The surface this binder covers, on a GAF domain-containing protein from Sphingomonas, is a mixed one. Greasy side chains from a strand, a loop and a helix form its middle, and charged residues, most of them basic, stand around them. GAF domains are a widespread family, many of which sense small molecules. The binder is a small helical protein of 91 residues. Structures and outcomes alike are computed, not measured: the effect of each change is inferred from how a structure prediction model rates the interface.

The target's sequence: MDFERSLAAVSVNSDVADVLRELCDLTGMGFAAVAGMTEDRWMALQVYDRIEFGLNAGDELDIAATICNEIRETGRPIFIDSVRDAPQWRDHPVPATYGFQSYVSVPLFRMDRSVYGTMFAVDPKPHVIDTPEIRKAIGLQAARLMTCLYPDAI

The starting binder's sequence: SEEERERALLELLMAIMALVIVMFGGEDEEEMKRAYRRAVRIFRDDPMRAVRSLIDSLSPEAREYLREIVEELGKRRPGLAEVYEEVERSR

Backbone model:
Amino acid sequence: MDFERSLAAVSVNSDVADVLRELCDLTGMGFAAVAGMTEDRWMALQVYDRIEFGLNAGDELDIAATICNEIRETGRPIFIDSVRDAPQWRDHPVPATYGFQSYVSVPLFRMDRSVYGTMFAVDPKPHVIDTPEIRKAIGLQAARLMTCLYPDAI
Amino acid sequence: SEEERERALLELLMAIMALVIVMFGGEDEEEMKRAYRRAVRIFRDDPMRAVRSLIDSLSPEAREYLREIVEELGKRRPGLAEVYEEVERSR
């Protein structure tokens, strides 16, 4: 992945901006982003931040210090309504490191099912997001992103 | 054009993948991964058959969700809605 090329294209994409805003609106969460990732790197490509969470487009995180590495490895989304109420997450260091209680992340795939990145949202407060209705709405936003961000892989 | 139609069929394939990822976890995940891999193999020679075979593997509930997603995506990508209708007519 060419991170600088992806950042230049994605950070100005108005369809991506609409998706991130709508993701926050439908979940009630205050921060959403698209990030690109590889085995070794993670970079925020566009963000929507209405709570001063402080992660900006172009920022890199250590992928081993994120939940996103698990998504890259499994190919499965993660939904956390409330970190303190989730046995597998309440003692996990990442939510405490970044200060969130609610989290959703969906892998963004290329045609060959390799992971391009993730669409995710976080909030310092709990939110009810793991319901069939909200999953369906998030699925629509993920579909919008994959179609407008699709790299030419064929 | 044929290139535009093929691109729209590819976009429809990707939209189905997104639907499956978010809506269906657990027991059916591996079956859907296999269905998707088959569709990708078929796509090189017969894009319509690839997309049709993938839609045929979806549950009735998943097909209904797909129709809703296509309606929304078609507002900005009308070629996608057109190929979806063509696939459905061929079923």

Helix 1 of the binder supplies the greasy core. Its Leu10, Leu13 and Met14 reach the target's Met111 and Tyr150, Met17 and Ile21 cover Phe109, and Ala18 and Val22 lie against the target helix that includes Gly139 and Ala142. Helix 2 faces the target's basic loops, where the binder's Glu29 forms a salt bridge with Arg76. Helix 4 runs beside Lys136, Leu140 and Arg144 of the target, and its Arg76 pairs with the target's Asp15 and Asp18. In each round, replacements are made in the template, the best design so far, and the result becomes the new template only if it is predicted to be better.

**Round 1: Leu73Phe**

Carrying Leu73Phe, on helix 4, the binder is probably a weaker one than the template, which stays in place. Leu73 packs against the target's Arg144. Phe73 keeps that contact and adds Ala143 and Thr147, so lost contact does not explain the prediction. The larger, flat ring may simply fit less comfortably here than the compact leucine.

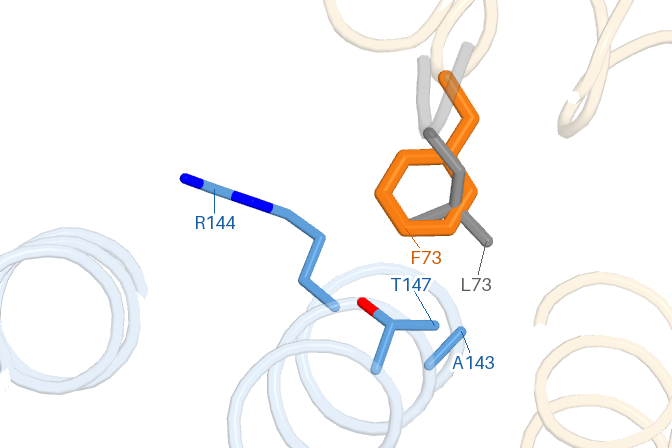
Leu73Phe, with the old side chain in gray, the new one in orange and the target's Ala143, Arg144 and Thr147 in blue. Only one of the repeated predictions is pictured each time, with dashes for its possible hydrogen bonds; the discussion ignores those that don't recur across predictions.

**Round 2: Leu10His and Glu68Asp**

Grafting Leu10His and Glu68Asp onto the template is predicted to leave its grip on the target about the same, so the template stands. On helix 1, His10 still touches Met111 and Tyr150, as Leu10 does, and adds a hydrogen bond to Tyr150. On helix 4, Asp68 keeps the salt bridge with the target's Lys136. The likely reason for the small effect is that both replacements preserve the main contacts.

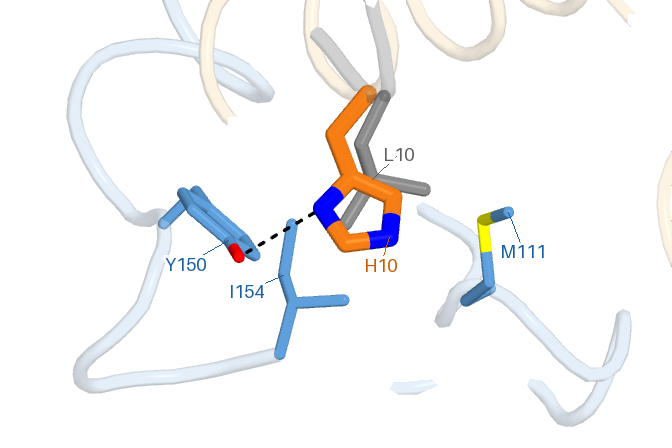
Leu10His beside the target's Met111, Tyr150 and Ile154.

**Round 3: Val22Ile and Glu72Met**

Introduced together, Val22Ile and Glu72Met are a predicted setback for binding, and the template is retained. On helix 1, Ile22 still packs on Val106 and Gly139 and keeps its backbone hydrogen bond to Arg135, but gives up side-chain packing on Arg135 and Ile138. On helix 4, Met72 holds Leu140 and adds Arg144. Nearby, Ala18 loses Ala142. The bulkier isoleucine may be crowded against the target helix, though the pair cannot be separated.

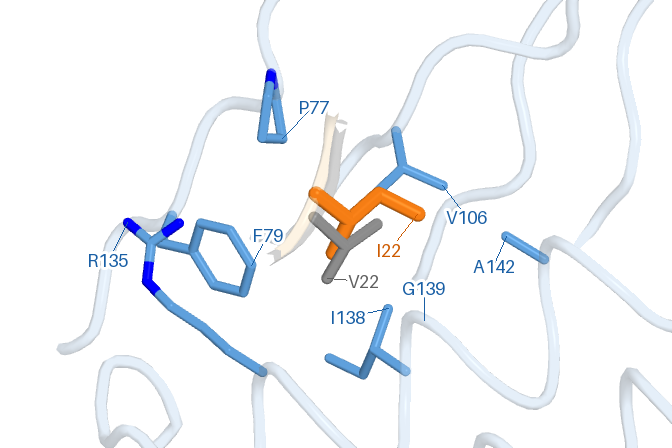
Val22Ile among the target's Pro77, Phe79, Val106, Arg135, Ile138, Gly139 and Ala142.

**Round 4: Phe43Met**

Affinity following Phe43Met, with the template as reference, is predicted to be maintained; the template does not change. Position 43, on helix 2, has no steady contact with the target before or after. Elsewhere, the binder's Met23 now packs on Arg135 and Leu73 on Leu140, while the binder's Arg76 loses its salt bridge with Asp15. A swap of one greasy side chain for another at the margin of the interface plausibly matters little.

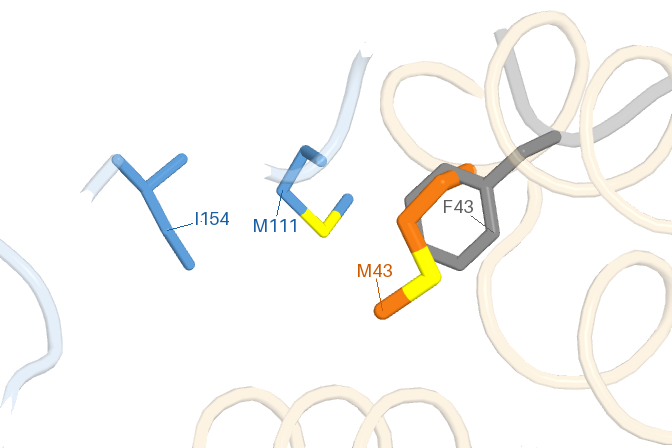
Phe43Met, drawn with the target's Met111 and Ile154.

**Round 5: Lys33Arg**

According to the prediction, Lys33Arg makes the binder about as good at holding the target as before, and the template carries on. Lys33, on helix 2, packs on the target's Arg113 despite their like charges. Arg33 leaves that residue and hydrogen-bonds to the backbone of Gly75, while the binder's Arg37 takes up the packing on Arg113. The new bond and the lost packing may roughly offset each other.

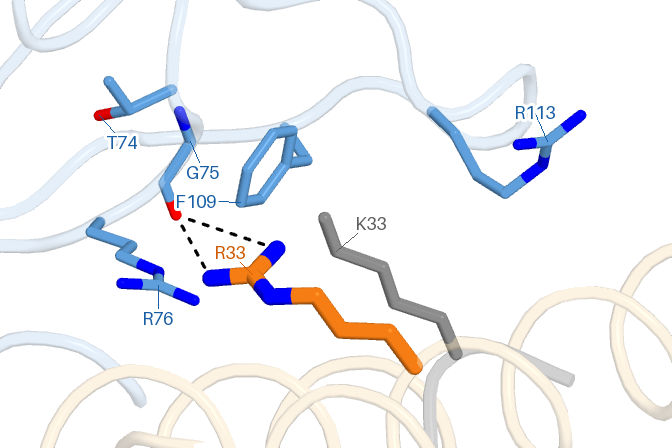
Lys33Arg near the target's Thr74, Gly75, Arg76, Phe109 and Arg113.

**Round 6: Leu73Gln**

With Leu73Gln, the binder may well bind the target less avidly, and the template is kept. Gln73 still packs on the target's Arg144 and gains a hydrogen bond to Thr147. Against that, Val22 loses its backbone hydrogen bond to Arg135, and Glu72 no longer packs on Leu140. A polar side chain probably serves less well than a greasy one at this spot, even with a hydrogen bond in exchange.

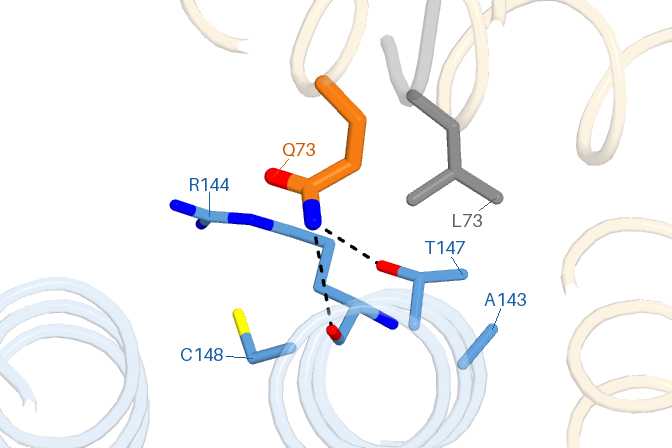
Leu73Gln with the target's Ala143, Arg144, Thr147 and Cys148.

**Round 7: Glu29Tyr**

Carrying Glu29Tyr, the binder is probably little different from the template, which remains the reference. Glu29, on helix 2, makes a salt bridge with the target's Arg76. Tyr29 cannot, but it packs on Arg76 and Gly75 and hydrogen-bonds to the backbone of Gly75. The neighboring Glu30 forms a salt bridge with Arg76 instead, which may be why the loss of charge at position 29 is tolerated.

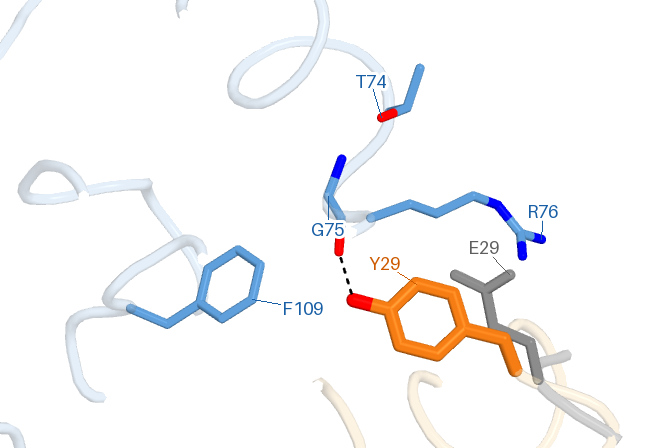
Glu29Tyr beside the target's Thr74, Gly75, Arg76 and Phe109.

**Round 8: Ala18Ile and Glu72Leu**

Grafting Ala18Ile and Glu72Leu onto the template is predicted to loosen its grip on the target, so neither is carried forward. Ala18 sits on helix 1 against Ala142, Ala143 and Met146; Ile18 loses Ala143. Leu72 keeps the contact with Leu140. Along helix 1, Leu13 also loses Met111, Met14 loses Tyr150 and Ile21 loses Pro107. Extra bulk at position 18 may push the helix away from its partner, but Glu72Leu could contribute.

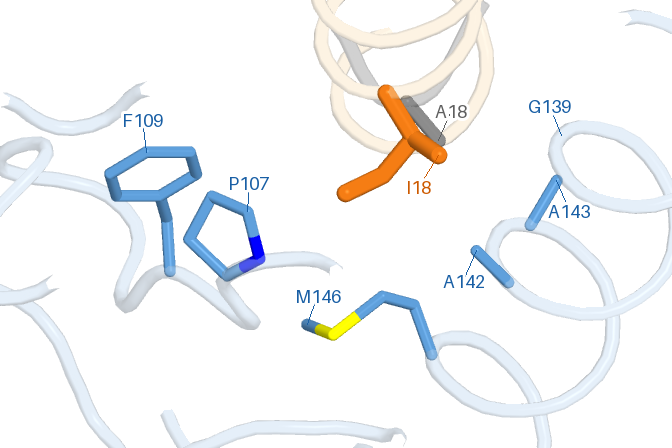
Ala18Ile among the target's Pro107, Phe109, Gly139, Ala142, Ala143 and Met146.

**Round 9: Leu10Ala**

Introduced into this binder, Leu10Ala is predicted to be a large improvement for binding, and the design that carries it becomes the new template. Ala10 still packs on the target's Met111 and Tyr150. Leu13 and Val40 lose Met111, but Phe43 gains it, and on helix 4 Tyr65 now hydrogen-bonds to the backbone of Lys136 and Leu140. The smaller side chain may let the helices settle better, although these contacts alone hardly account for so large an effect.

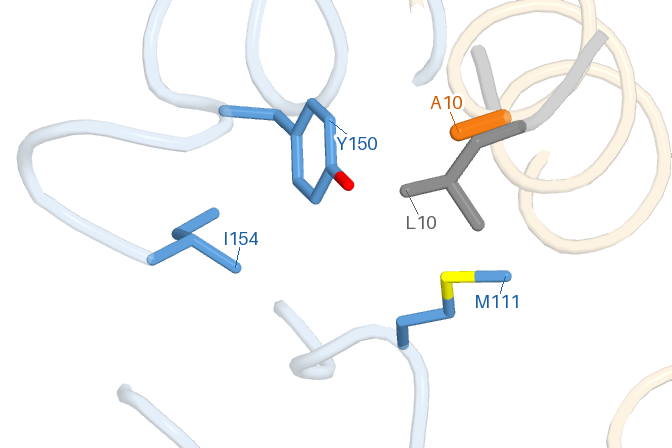
Leu10Ala beside the target's Met111, Tyr150 and Ile154.

**Round 10: Tyr65Arg**

Affinity following Tyr65Arg, with the new template as reference, is predicted to decrease, and the template holds. Tyr65 packs on the target's Lys136 and hydrogen-bonds to the backbone of Lys136 and Leu140. Arg65 has no steady contact with the target at all, and the binder's Arg77 loses its packing on Thr147. A likely reason is charge: a positive side chain is poorly suited to a place next to a lysine.

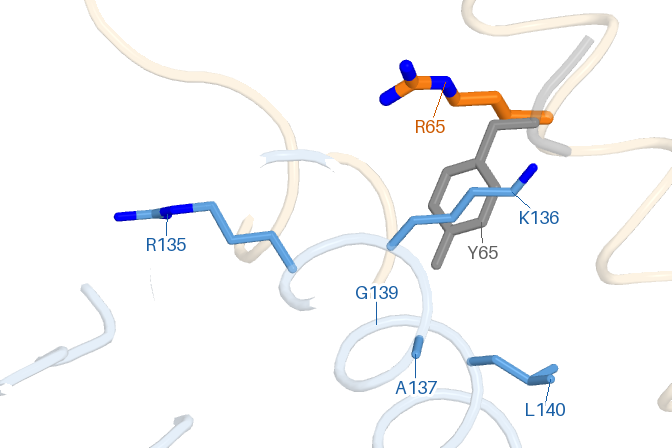
Tyr65Arg near the target's Arg135, Lys136, Ala137, Gly139 and Leu140.

**Round 11: Ile21Val and Val22Asn**

According to the prediction, Ile21Val and Val22Asn together make the binder worse at holding the target, and the template is unchanged. On helix 1, Val21 keeps Pro107 and Phe109 but loses Pro77. Asn22 keeps only Val106, giving up Arg135 and Gly139 along with the backbone hydrogen bond to Arg135. A polar side chain probably suits this greasy stretch poorly, though the two replacements are not tested apart.

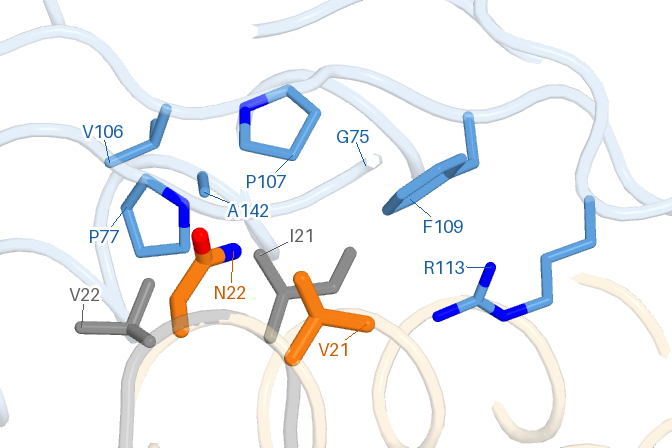
Ile21Val and Val22Asn with the target's Gly75, Pro77, Val106, Pro107, Phe109, Arg113 and Ala142.

**Round 12: Glu72Phe and Leu73His**

With Glu72Phe and Leu73His, the binder may well bind the target less avidly, and the template stays. The whole pose shifts. Phe72 exchanges Leu140 for Asp15, Asp18, Val19 and Arg144, while His73 reaches Asp15, Thr147 and the backbone of Arg144. On helix 1, Glu11 loses Thr147 and Ala18 loses Ala142. The new contacts are many, but they seem to come at the cost of the original fit; which replacement is responsible remains open.

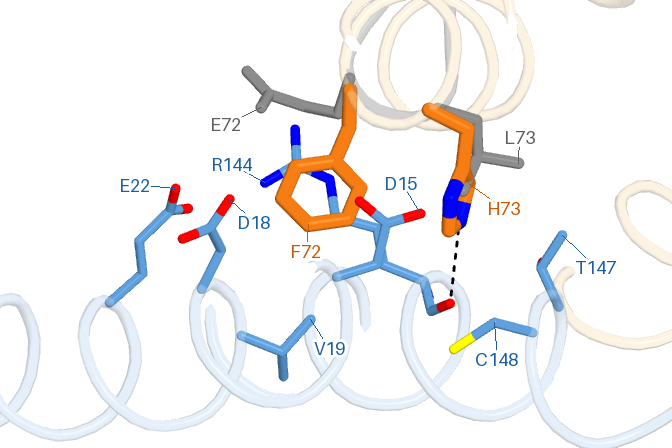
Glu72Phe and Leu73His, the old binder laid onto the new pose, with the target's Asp15, Asp18, Val19, Glu22, Arg144, Thr147 and Cys148.

**Round 13: Lys33Ala**

Carrying Lys33Ala, the binder is probably much the same as the template, which is kept. The lysine packs on the target's Arg113, a residue of like charge; Ala33 makes only slight contact with it. Nearby, Tyr36 gains packing on Met111. Losing the packing while also removing the repulsion may come out nearly even.

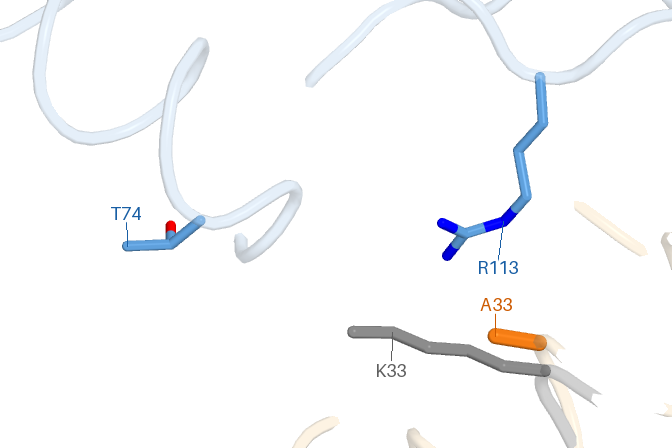
Lys33Ala with the target's Thr74 and Arg113.

**Round 14: Lys33Glu**

Grafting Lys33Glu onto the template is predicted to leave its grip on the target about the same, so the template persists. Glu33 packs on Arg113 as the lysine does, now with opposite charge, yet no salt bridge appears. That may be why the reversal brings no predicted gain.

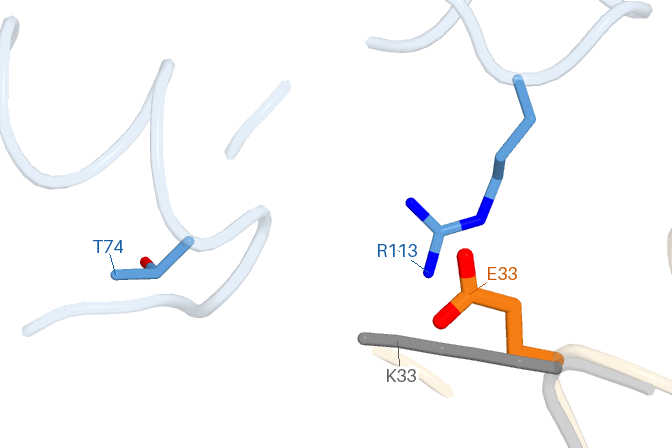
Lys33Glu with the target's Thr74 and Arg113.

**Round 15: Ala15Val and Ile21Ala**

Introduced together, Ala15Val and Ile21Ala are close to neutral for predicted binding, and the template is not replaced. Val15 packs on the target's Ala143, which Ala15 only grazes. Ala21 retains just faint contact with Pro77, Pro107 and Phe109, where Ile21 packs firmly. Met14 gains Met146 and Ile154. Greasy contact gained at one point on helix 1 may make up for what is lost at another.

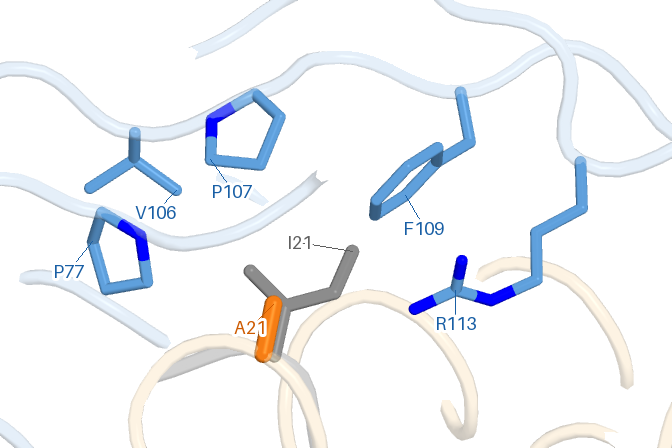
Ile21Ala among the target's Pro77, Val106, Pro107, Phe109 and Arg113.

**Round 16: Met14Leu and Tyr65Phe**

Affinity following Met14Leu and Tyr65Phe, with the template as reference, is predicted to increase, and both replacements enter the new template. Leu14 keeps Met111 and Tyr150 and adds Met146. Phe65 still packs on Lys136 but has no hydroxyl to bond to the backbone of Lys136 and Leu140. Val22 loses Val106 and its backbone hydrogen bond to Arg135. Leucine's fuller greasy contact is a plausible source of the gain, but the pair is not separated.

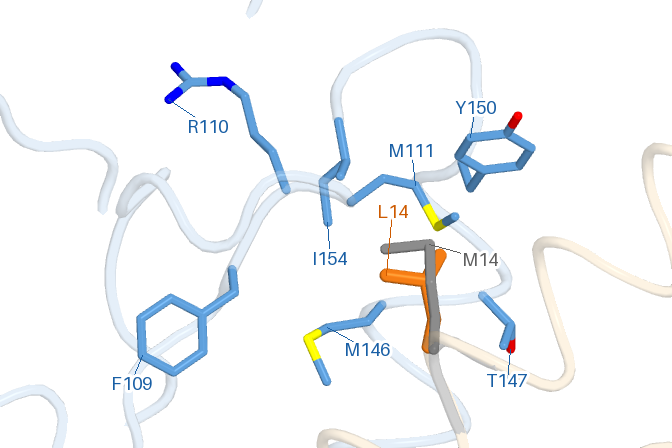
Met14Leu with the target's Phe109, Arg110, Met111, Met146, Thr147, Tyr150 and Ile154.

**Round 17: Gly26Asp and Tyr36Ser**

According to the prediction, Gly26Asp and Tyr36Ser together make the binder neither clearly better nor clearly worse at holding the target, and the template stands. Position 26, in a loop, has no steady contact either way. On helix 2, Ser36 still packs on the target's Arg113 but loses the hydrogen bond to the backbone of Met111. Lys33 turns to the backbone of Thr74. That new bond may partly compensate.

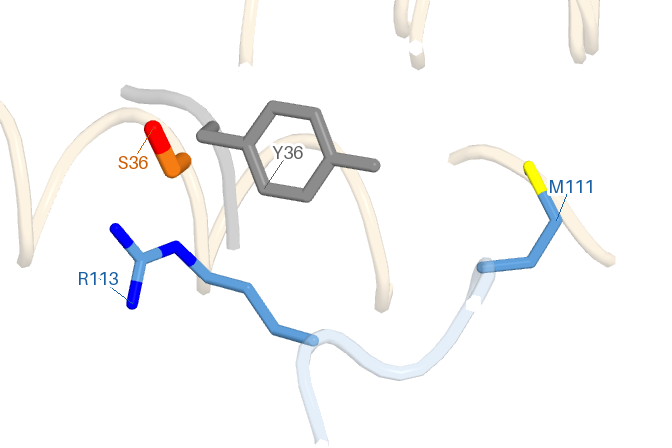
Tyr36Ser beside the target's Met111 and Arg113.

**What this target wants**

The best design overall is the template from round 16, which differs from the start by Leu10Ala, Met14Leu and Tyr65Phe and is predicted to bind far better.

The final binder's sequence: SEEERERALAELLLAIMALVIVMFGGEDEEEMKRAYRRAVRIFRDDPMRAVRSLIDSLSPEAREFLREIVEELGKRRPGLAEVYEEVERSR

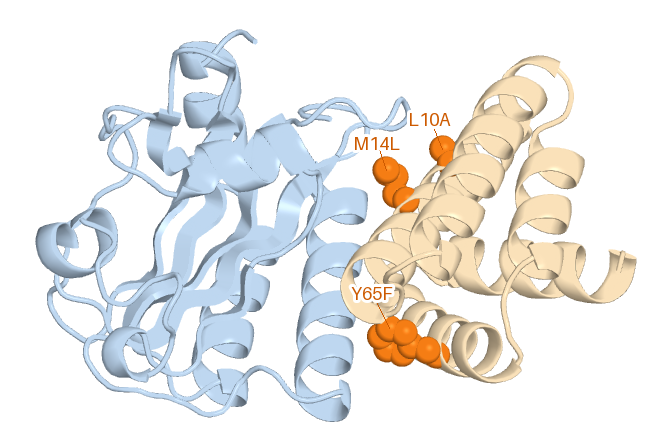
The whole final complex, target in pale blue and binder in pale orange, with the side chains that differ from the start as orange spheres.

The predictions favor a greasy helix 1 with small residues at close approaches. Position 10 wants alanine, the clearest single result. Position 14 accepts leucine against Met111, Met146 and Tyr150. Alanine at 18 and valine at 22 look worth keeping: isoleucine at either, or asparagine at 22, appears only in weaker pairs. Position 21 is less certain, since alanine there is tolerated alongside Ala15Val.

On helix 4, position 73 wants leucine; phenylalanine and glutamine each do worse alone, and histidine does worse in a pair. Position 65 suits an aromatic ring beside Lys136, and arginine should be avoided. Glutamate at 72 is the prudent choice, as every greasy substitute appears in a weaker pair, though none is tested alone. An acid at 68 can pair with Lys136.

Helix 2 is more forgiving. Position 33 tolerates lysine, arginine, alanine or glutamate, and position 29 takes glutamate or tyrosine near Arg76. The broader lesson is that added contacts do not guarantee a better predicted binder: here, fit counts for at least as much.